The binder covers a patch of the target built from helices, strands and loops together. Oily side chains, mainly methionine, leucine and isoleucine, offer places for a binder to rest against. Around them are lysines and an arginine, which carry positive charge, and a few acidic residues, which carry negative charge. The target is a YigZ family protein from Ureaplasma, and the sequence shown may be only one domain of it. The binder is a nanobody, a single antibody domain that reaches its target mostly through three loops, CDR1, CDR2 and CDR3. Everything said here about structure and binding comes from computer prediction, and none of it has been measured.

Target sequence: MQTYKTIKQNKQNKYNVNKSNFYGFLYPVSNADQIAAYLDELRRIYYDATHIVYAYRYWSGEEVIIKADDDNEPKNSAGMMILNNLLKYDLVNNMICIVRYFGKVKLGLSKLKNVYKNVSEQIILDSQIDNLVIKYPYKIRVHLTNMAQFDRFVNQDLTLEIGDKYQENGFLIVQCYSAYLYEPISKDNWSIWPFENSNN

Starting design: QVQLQESGGGLVQPGGSLRLSCAASGSISSFDWNGWYRQAPGKQRELVAAISSDGEPNYADSVKGRFTISRDNAKNTVYLQMNSLKPEDTAVYYCTAYDDEEEELYWGQGTQVTVSS

Folding the sequences together gives this model.
Amino acid sequence: MQTYKTIKQNKQNKYNVNKSNFYGFLYPVSNADQIAAYLDELRRIYYDATHIVYAYRYWSGEEVIIKADDDNEPKNSAGMMILNNLLKYDLVNNMICIVRYFGKVKLGLSKLKNVYKNVSEQIILDSQIDNLVIKYPYKIRVHLTNMAQFDRFVNQDLTLEIGDKYQENGFLIVQCYSAYLYEPISKDNWSIWPFENSNN
Amino acid sequence: QVQLQESGGGLVQPGGSLRLSCAASGSISSFDWNGWYRQAPGKQRELVAAISSDGEPNYADSVKGRFTISRDNAKNTVYLQMNSLKPEDTAVYYCTAYDDEEEELYWGQGTQVTVSS
Repeated sequence: MQTYKTIKQNKQNKYNVNKSNFYGFLYPVSNADQIAAYLDELRRIYYDATHIVYAYRYWSGEEVIIKADDDNEPKNSAGMMILNNLLKYDLVNNMICIVRYFGKVKLGLSKLKNVYKNVSEQIILDSQIDNLVIKYPYKIRVHLTNMAQFDRFVNQDLTLEIGDKYQENGFLIVQCYSAYLYEPISKDNWSIWPFENSNN
Repeated sequence: QVQLQESGGGLVQPGGSLRLSCAASGSISSFDWNGWYRQAPGKQRELVAAISSDGEPNYADSVKGRFTISRDNAKNTVYLQMNSLKPEDTAVYYCTAYDDEEEELYWGQGTQVTVSS
């Protein structure tokens, strides 16, 4: 139902123009804590860099969260170019960071924008792009005498992934994941309801 | 030459709502994405929301669940519905449009939003 693209491995590249060095980094990310951790590590390693520019897109569990940060580069020259590539390639659950060491030769605004565009695009193109299907967690509670209904449900939802299962008081309790949005149902022999994870 | 003009800003109490509009002089369907930035006094400009050419909305973490971006291609207009407004939302809001082929990011003039008691 809701699908994106994603890159599941860290990637790096390097680009040199007019004695400026640009180091590109692509990370899989799914929350703000991971983003902060990667940025903190880059700031520690590249403590003397002129700029660390970044953009990201990730699925929060409800919507796609975005940011573009120029780190004091000229107005909209850097972070936006990275974000444009994340949007162009439909990448979600990724952050791209570009570390810049200023050379002795100033780049004009147009050329600087092109460098950030090209570095971020090339790191994407050098990566293995996978499909990202958004799936929602559910719990099903089905009475063991009503397993035919459970079997029909599984057969009707081709996106369904079955997780943990256990039996309790004559019921099968099933954790599963579906690309479809189901409304909660609570009946004597059959229940399905959303299962929220505290670590979105 | 694309021109963007925002409207709908103003003064509103905390918890209130506003709807911003951005009228474009050309077809908005020709852009790779349309969006909204804001800039508060003394702060760097930040992306608030973006909508791709296929209609997929994206939001900054600070506004998720409260703001809704949409567009009407027939009216060449992009909207930002802002609900549950907070004093931290006080800023000048800028409409934007990006054309990858021209490598151009277009900006409106900005509209002031003030959230205050």

Residues are counted straight along each chain as shown, not by an antibody numbering scheme. In the starting model, the binder's CDR2 lies along target strand residues such as Arg57, Val64 and Ile66. Its CDR3 faces helix residues including Met80, Met81, Asn84 and Lys88, and Trp33 in CDR1 also meets that helical side. Each round below tests one or more mutations on the best design so far.

The first round concerns binder residue Pro57, in CDR2, which only grazes the target's Val64. Could Pro57Lys boost the binder's affinity for the target?

Result: Yes, it is predicted to improve binding, and the mutation is carried forward. Yet Lys57 also does no more than graze Val64, and the neighboring binder residue Glu56 now sits near the target's Asp90, where two negative charges should repel. The contacts do not explain the gain.

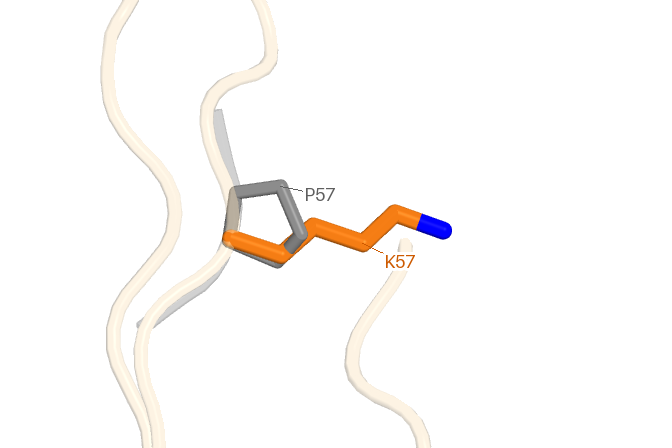
Close-up of Pro57Lys, with the old side chain in gray and the new one in orange; no target residue, which would be blue, is close enough to be drawn. In every panel, a dashed line is a polar contact in that particular model; only those that persist from model to model count as bonds in the text.

Next comes binder residue Tyr98, in CDR3, which hydrogen-bonds to the target's Asn84 and rests against it. In what direction, if any, would Tyr98Phe move binding to the target?

Result: Downward, and by a large predicted margin, so Tyr98 stays. Phe98 still lies against Asn84 and also reaches Met81, but the hydrogen bond is gone. Phenylalanine lacks tyrosine's hydroxyl group, which probably accounts for that loss. Elsewhere, the binder's Tyr59 loses its contact with Glu63. Whether these losses account for so large a drop is uncertain.

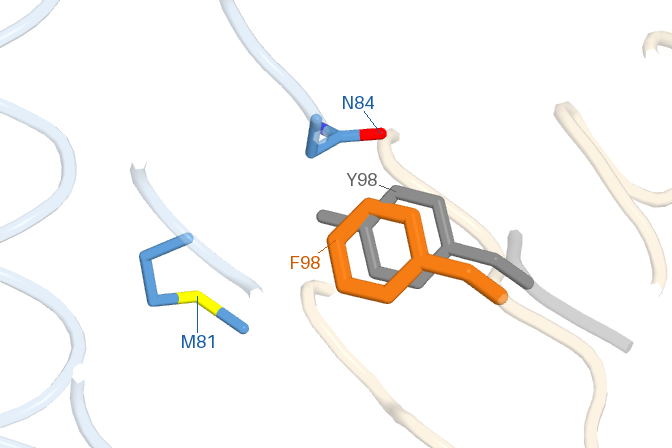
Close-up of Tyr98Phe with the target's Met81 and Asn84.

Binder residue Leu105, also in CDR3, lies against the target's Met80, one oily side chain against another. Does Leu105Asn make the binder bind the target better?

Result: No, it is predicted to bind far worse, and Leu105 is kept. The model no longer gives a dependable placement at the interface, so there are no new contacts to read. A likely reason is that asparagine is polar and a poorer partner for Met80 than leucine.

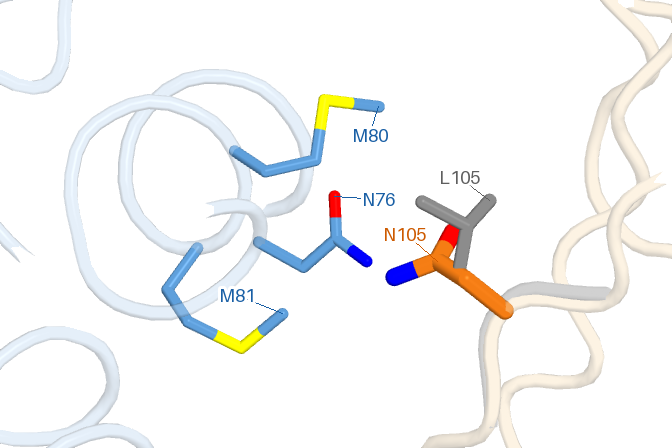
Close-up of Leu105Asn, laid onto the earlier design's pose, with the target's Asn76, Met80 and Met81.

This round pairs two mutations, Tyr59Phe in CDR2 and Leu105Glu in CDR3. Tyr59 touches the target's Glu63, and its backbone hydrogen-bonds with the backbone of Val64 and Ile66. Leu105 rests on Met80. If the binder carried both mutations, would its binding to the target get stronger?

Result: No, it is predicted to weaken severely, and neither mutation is kept. No trustworthy pose remains. Placing a negative charge where leucine met Met80 may well hurt, but the pair was tested together, so the share of each mutation is unknown.

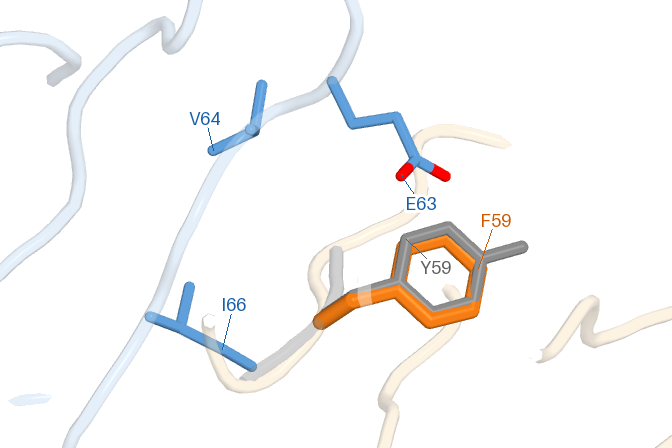
Close-up of Tyr59Phe, laid onto the earlier design's pose, with the target's Glu63, Val64 and Ile66.

Three mutations arrive together: Lys57Leu and Asn58Trp in CDR2, and Tyr98Thr in CDR3. Lys57 only brushes Val64. Asn58 hydrogen-bonds to the target's Arg57 and lies against Val64 and Ile66, while Tyr98 bonds to and rests on Asn84. If this trio were adopted, would it be worth keeping for binding purposes?

Result: No, binding is predicted to decline steeply, and all three are dropped. The model loses its grip on how the two proteins meet. Tryptophan is far bulkier than asparagine and may not fit beside Arg57 and Val64, though this round cannot separate it from its companions.

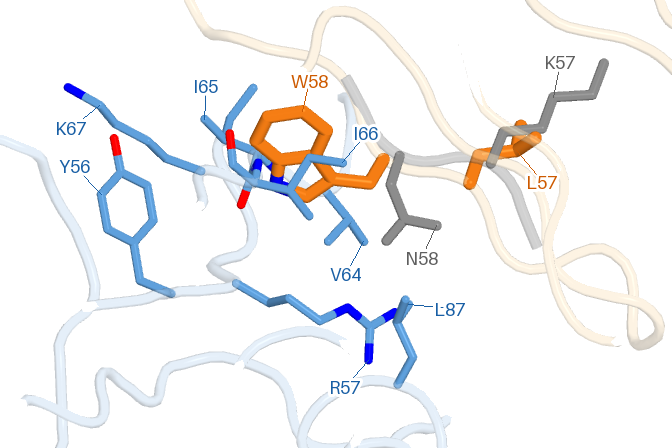
Close-up of Asn58Trp and Lys57Leu, laid onto the earlier design's pose, with the target's Tyr56, Arg57, Val64, Ile65, Ile66, Lys67 and Leu87.

Two CDR2 residues change in this round, through Glu56Lys and Asn58Ser. Glu56 touches the target's Tyr4 and forms a salt bridge with Arg57, but it also sits near the like-charged Asp90. Asn58 hydrogen-bonds to Arg57 and contacts Val64 and Ile66. Could the pair boost the binder's affinity for the target?

Result: Yes, it is predicted to improve binding, and both mutations join the best design so far. Lys56 forms a salt bridge with Asp90, hydrogen-bonds to the backbone of Thr3 and still touches Tyr4. Ser58 keeps all of Asn58's contacts. Replacing a repulsion with an attraction at Asp90 is a plausible cause, although the two mutations were not tested apart.

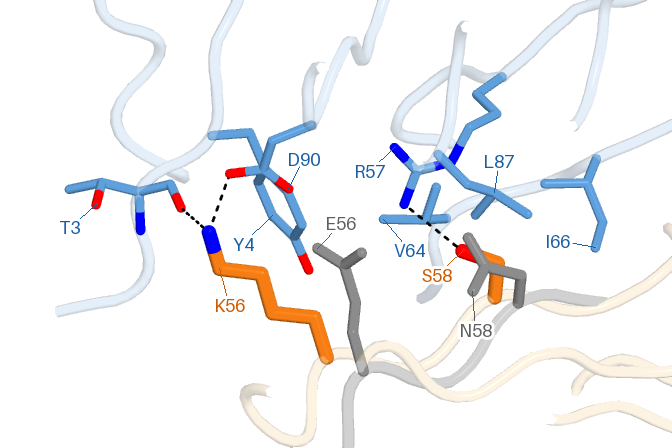
Close-up of Glu56Lys and Asn58Ser with the target's Thr3, Tyr4, Arg57, Val64, Ile66, Leu87 and Asp90.

Now the trio is Ser58Trp and Tyr59Leu in CDR2 with Asp100Gln in CDR3. Ser58 bonds to Arg57 and touches Val64 and Ile66. Tyr59 touches Glu63 and pairs through its backbone with Val64 and Ile66. Asp100 forms a salt bridge with the target's Lys88. In what direction, if any, would the trio move binding to the target?

Result: Downward, with a large predicted loss, so none is adopted. The complex has no reliable pose. The size of tryptophan in place of a small serine is a reasonable suspect, but the blame cannot be divided among the three.

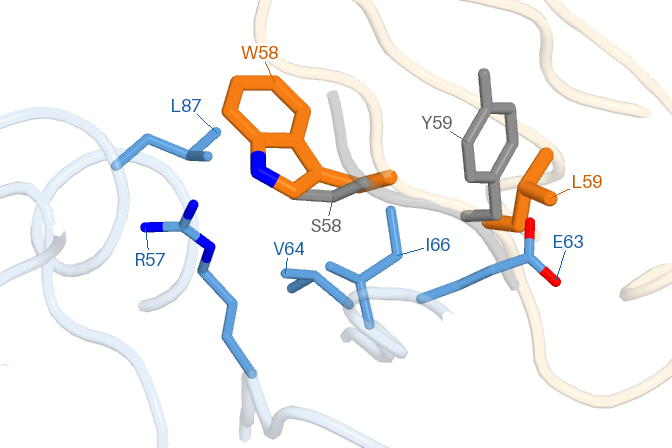
Close-up of Ser58Trp and Tyr59Leu with the target's Arg57, Glu63, Val64, Ile66 and Leu87.

Another trio is Lys56Arg in CDR2 with Tyr98Phe and Leu105Pro in CDR3. Lys56 holds Asp90 by a salt bridge, bonds to the backbone of Thr3 and touches Tyr4. In the best design so far, Tyr98 rests against Asn84 without a hydrogen bond, and Leu105 lies on Met80. Does the trio make the binder bind the target better?

Result: No, binding is predicted to stay about the same, and the best design so far is unchanged. Arg56 keeps the salt bridge and the Thr3 bond, as its matching positive charge would suggest. Phe98 touches Met81 and Asn84, and Pro105 still meets Met80. The binder's Glu103 loses its salt bridge with Lys117, while Asp100 gains a hydrogen bond to Asn84.

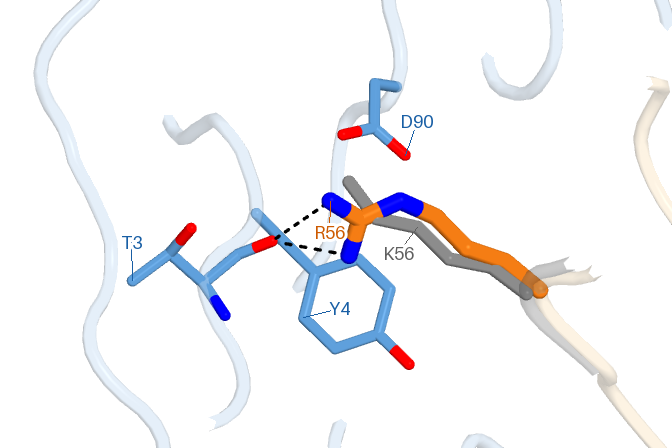
Close-up of Lys56Arg with the target's Thr3, Tyr4 and Asp90.

Here one residue changes alone. Binder residue Ser58, in CDR2, hydrogen-bonds to the target's Arg57 and rests against Val64 and Ile66. If the binder carried Ser58Ile, would its binding to the target get stronger?

Result: No, it is predicted to weaken greatly, and Ser58 remains. The model finds no dependable arrangement. Isoleucine is larger than serine and cannot hydrogen-bond through its side chain, so the link to Arg57 is probably lost even though oily neighbors are close by.

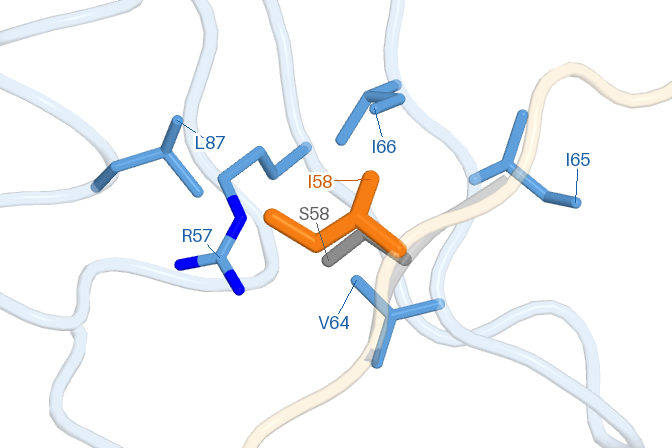
Close-up of Ser58Ile, laid onto the earlier design's pose, with the target's Arg57, Val64, Ile65, Ile66 and Leu87.

This round joins Trp33Tyr in CDR1 with Glu102Leu in CDR3. Trp33 hydrogen-bonds to the target's Asn84 and lies against Leu87, whereas Glu102 has no lasting contact with the target. If the pair were adopted, would it be worth keeping for binding purposes?

Result: Not especially; binding is predicted to barely change, and the pair is set aside. Tyr33 keeps the bond to Asn84 and the contact with Leu87, and Leu102 touches nothing steadily. Tyrosine, like tryptophan, is aromatic and able to hydrogen-bond, which may be why the exchange costs so little.

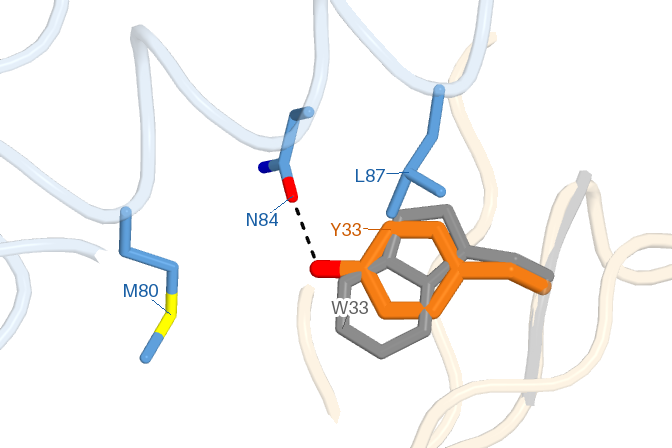
Close-up of Trp33Tyr with the target's Met80, Asn84 and Leu87.

Binder residue Ser58 is again the only one to change, from the same contacts with Arg57, Val64 and Ile66. Could Ser58Lys boost the binder's affinity for the target?

Result: No, it is predicted to reduce binding sharply, and Ser58 stays. No credible pose survives. Lysine is polar, but it is also long and positively charged, and it would probably be unwelcome beside the target's positively charged Arg57.

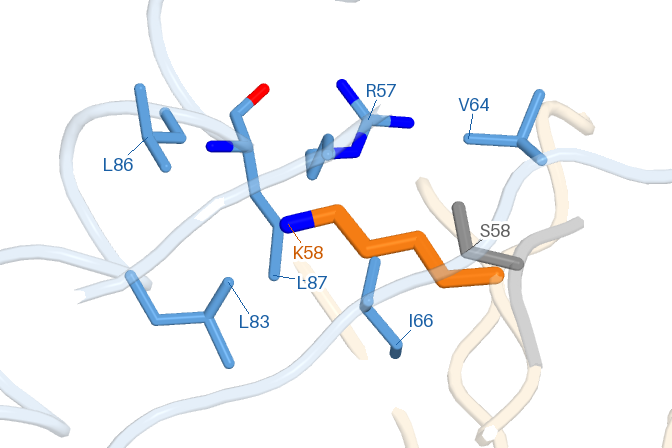
Close-up of Ser58Lys, laid onto the earlier design's pose, with the target's Arg57, Val64, Ile66, Leu83, Leu86 and Leu87.

Binder residue Asp100, in CDR3, forms a salt bridge with the target's Lys88 and rests against it. In what direction, if any, would Asp100Thr move binding to the target?

Result: No direction; binding is predicted to stay put, and Asp100 is retained. Thr100 makes no lasting contact, as expected of a shorter side chain without charge. The salt bridge to Lys88 therefore seems to add little to the prediction.

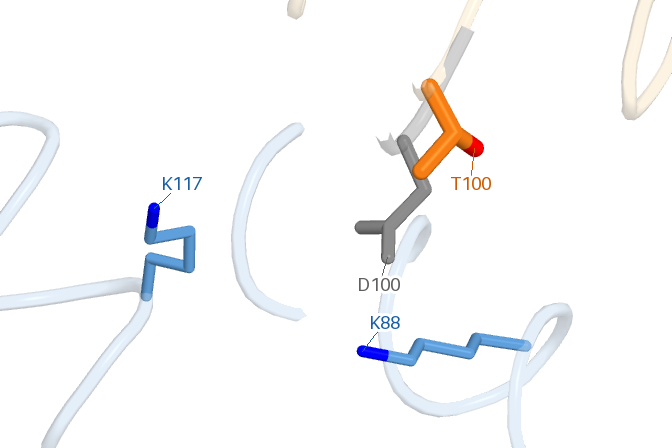
Close-up of Asp100Thr with the target's Lys88 and Lys117.

Two loops change at once through Ser58Val in CDR2 and Tyr98Met in CDR3. Ser58 has its bond to Arg57 and its contacts with Val64 and Ile66, and Tyr98 rests against Asn84. Does the pair make the binder bind the target better?

Result: No, it is predicted to bind far worse, and both mutations are rejected. The model cannot place the interface with confidence. Valine has no side-chain group to bond with Arg57, which may contribute, but the part played by methionine at 98 is not isolated.

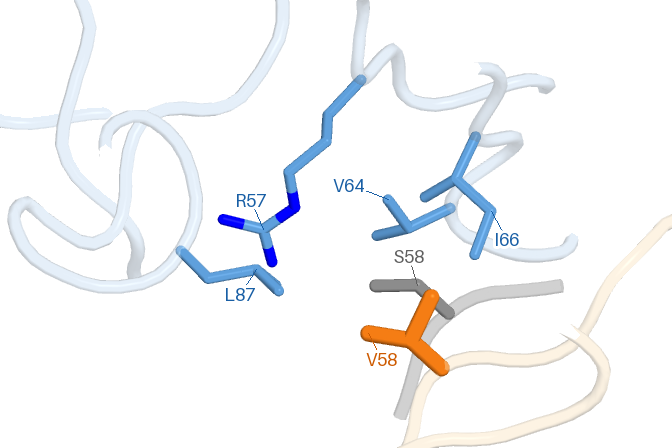
Close-up of Ser58Val with the target's Arg57, Val64, Ile66 and Leu87.

The next pair is Ser58Lys in CDR2 and Glu103Trp in CDR3. Ser58 keeps its familiar contacts with Arg57, Val64 and Ile66, while Glu103 forms a salt bridge with the target's Lys117. If the binder carried both, would its binding to the target get stronger?

Result: No, it is predicted to weaken heavily instead, and neither is kept. No believable pose emerges. Ser58Lys alone already brought a large predicted loss, so this round says little about tryptophan at 103, beyond showing that it does not rescue the design.

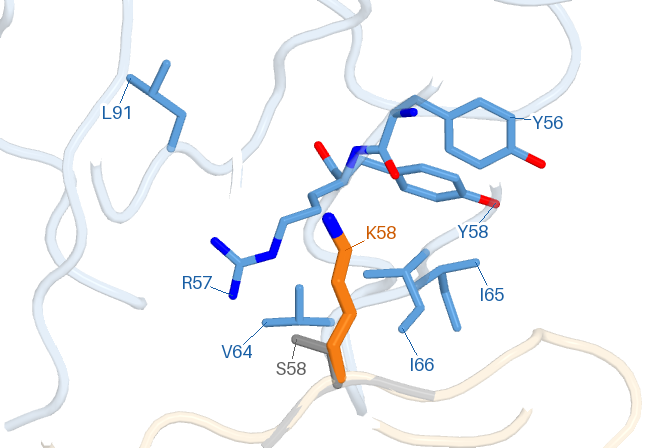
Close-up of Ser58Lys, laid onto the earlier design's pose, with the target's Tyr56, Arg57, Tyr58, Val64, Ile65, Ile66 and Leu91.

Three mutations come together: Trp33Tyr and Asn34Thr in CDR1, and Ser53Arg in CDR2. Trp33 bonds to Asn84 and touches Leu87. Neither Asn34 nor Ser53 has a steady contact with the target. If the trio were adopted, would it be worth keeping for binding purposes?

Result: Not especially; binding is predicted to hold level, and the best design so far stands. Tyr33 bonds to Asn84 and touches both Asn84 and Leu87, while Thr34 and Arg53 remain without lasting contacts. Little changes at the interface, which fits the flat outcome.

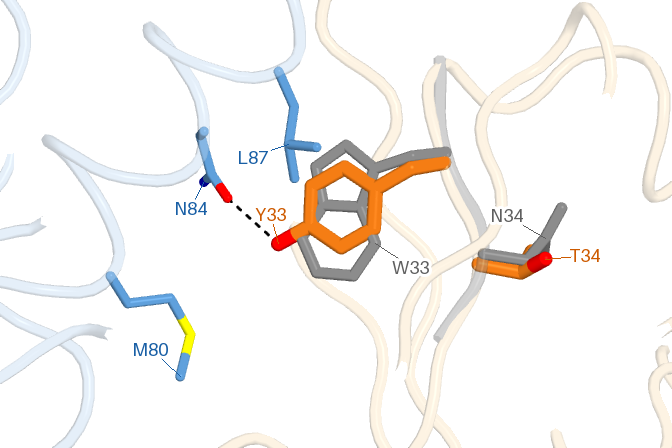
Close-up of Trp33Tyr and Asn34Thr with the target's Met80, Asn84 and Leu87.

CDR3 takes three mutations in this round: Tyr98Phe, Asp99Ser and Leu105Asn. Tyr98 rests against Asn84, Asp99 has no steady contact, and Leu105 lies on Met80. Could the trio boost the binder's affinity for the target?

Result: Yes, it is predicted to improve binding, and all three mutations are carried forward. Phe98 still meets Asn84, and Ser99 touches nothing steadily. Asn105 keeps Met80 and adds a hydrogen bond to Asn84, which its polar side chain allows, and the binder's Trp33 gains contact with Leu83. The new bond may help, but no single mutation can claim the gain. Tyr98Phe and Leu105Asn each did badly alone in an earlier background, so their effect appears to depend on the rest of the design.

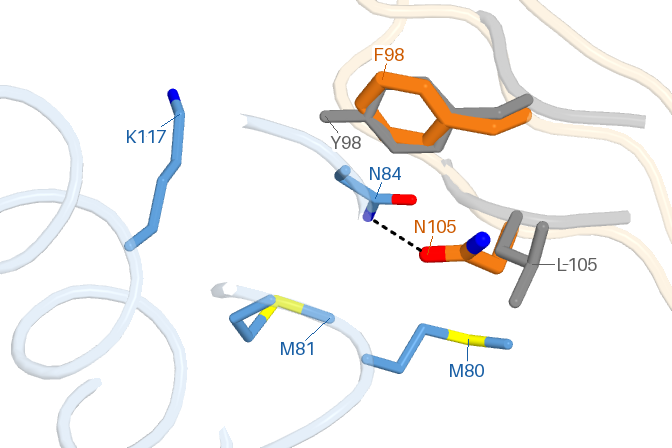
Close-up of Leu105Asn and Tyr98Phe with the target's Met80, Met81, Asn84 and Lys117.

Binder residue Asn105 now rests against Met80 and hydrogen-bonds to Asn84. In what direction, if any, would Asn105Asp move binding to the target?

Result: No direction; predicted binding stays about level, and Asn105 is kept. Asp105 still touches Met80, but it exchanges the bond to Asn84 for a salt bridge with the target's Lys113, as its negative charge permits. The binder's Tyr37 also loses Met80. The gain and the losses may roughly cancel.

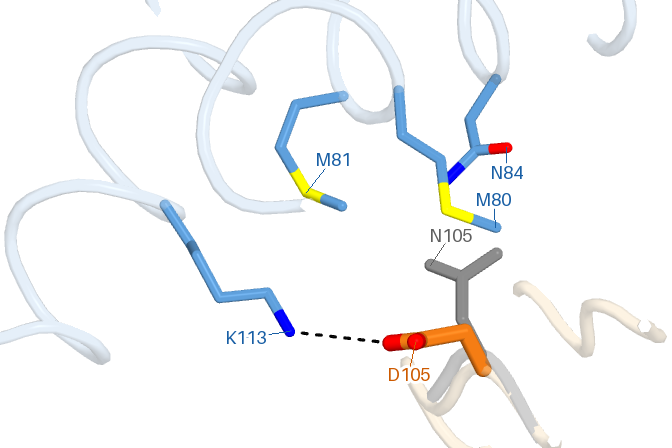
Close-up of Asn105Asp with the target's Met80, Met81, Asn84 and Lys113.

The best design overall is therefore the one that entered this last round. It carries Glu56Lys, Pro57Lys, Asn58Ser, Tyr98Phe, Asp99Ser and Leu105Asn, and it is predicted to bind far better than the starting design.

Final design: QVQLQESGGGLVQPGGSLRLSCAASGSISSFDWNGWYRQAPGKQRELVAAISSDGKKSYADSVKGRFTISRDNAKNTVYLQMNSLKPEDTAVYYCTAFSDEEEENYWGQGTQVTVSS

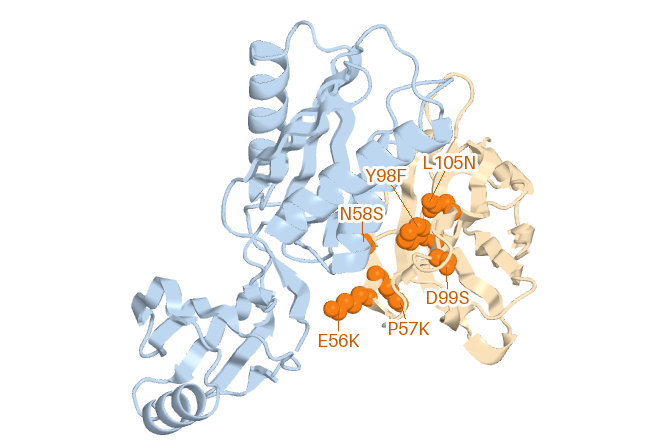
The whole final complex, with the target in pale blue, the binder in pale orange and the side chains that differ from the start as orange spheres.

What does this target want from a binder? Position 58 gives the clearest answer. The predictions favor a small polar residue there, serine or asparagine, that can bond to Arg57 while resting on Val64 and Ile66. Isoleucine and lysine each fail alone, and tryptophan and valine appear only in failing groups, so bulk, oiliness and added positive charge are best avoided.

At position 56, the predictions favor a positive charge facing Asp90. Lysine and arginine both make that salt bridge, although lysine's gain came alongside Asn58Ser. Lysine is also favored over proline at 57, for reasons the contacts do not show. Tyr59 is best left alone, with some doubt, because its replacements were tested only in company.

On the helical side, position 33 accepts tryptophan or tyrosine, both aromatic and able to bond to Asn84. An aromatic residue also looks sensible at 98, but phenylalanine succeeds only in the later backgrounds. Position 105 depends just as much on context: asparagine fails early and then belongs to an improving trio, after which aspartate does equally well. Both should be judged together with their neighbors.

Not every charged contact deserves protection. Losing the salt bridge from Asp100 to Lys88 costs nothing noticeable in the predictions, so effort is better spent first on the CDR2 contacts with Arg57 and Asp90.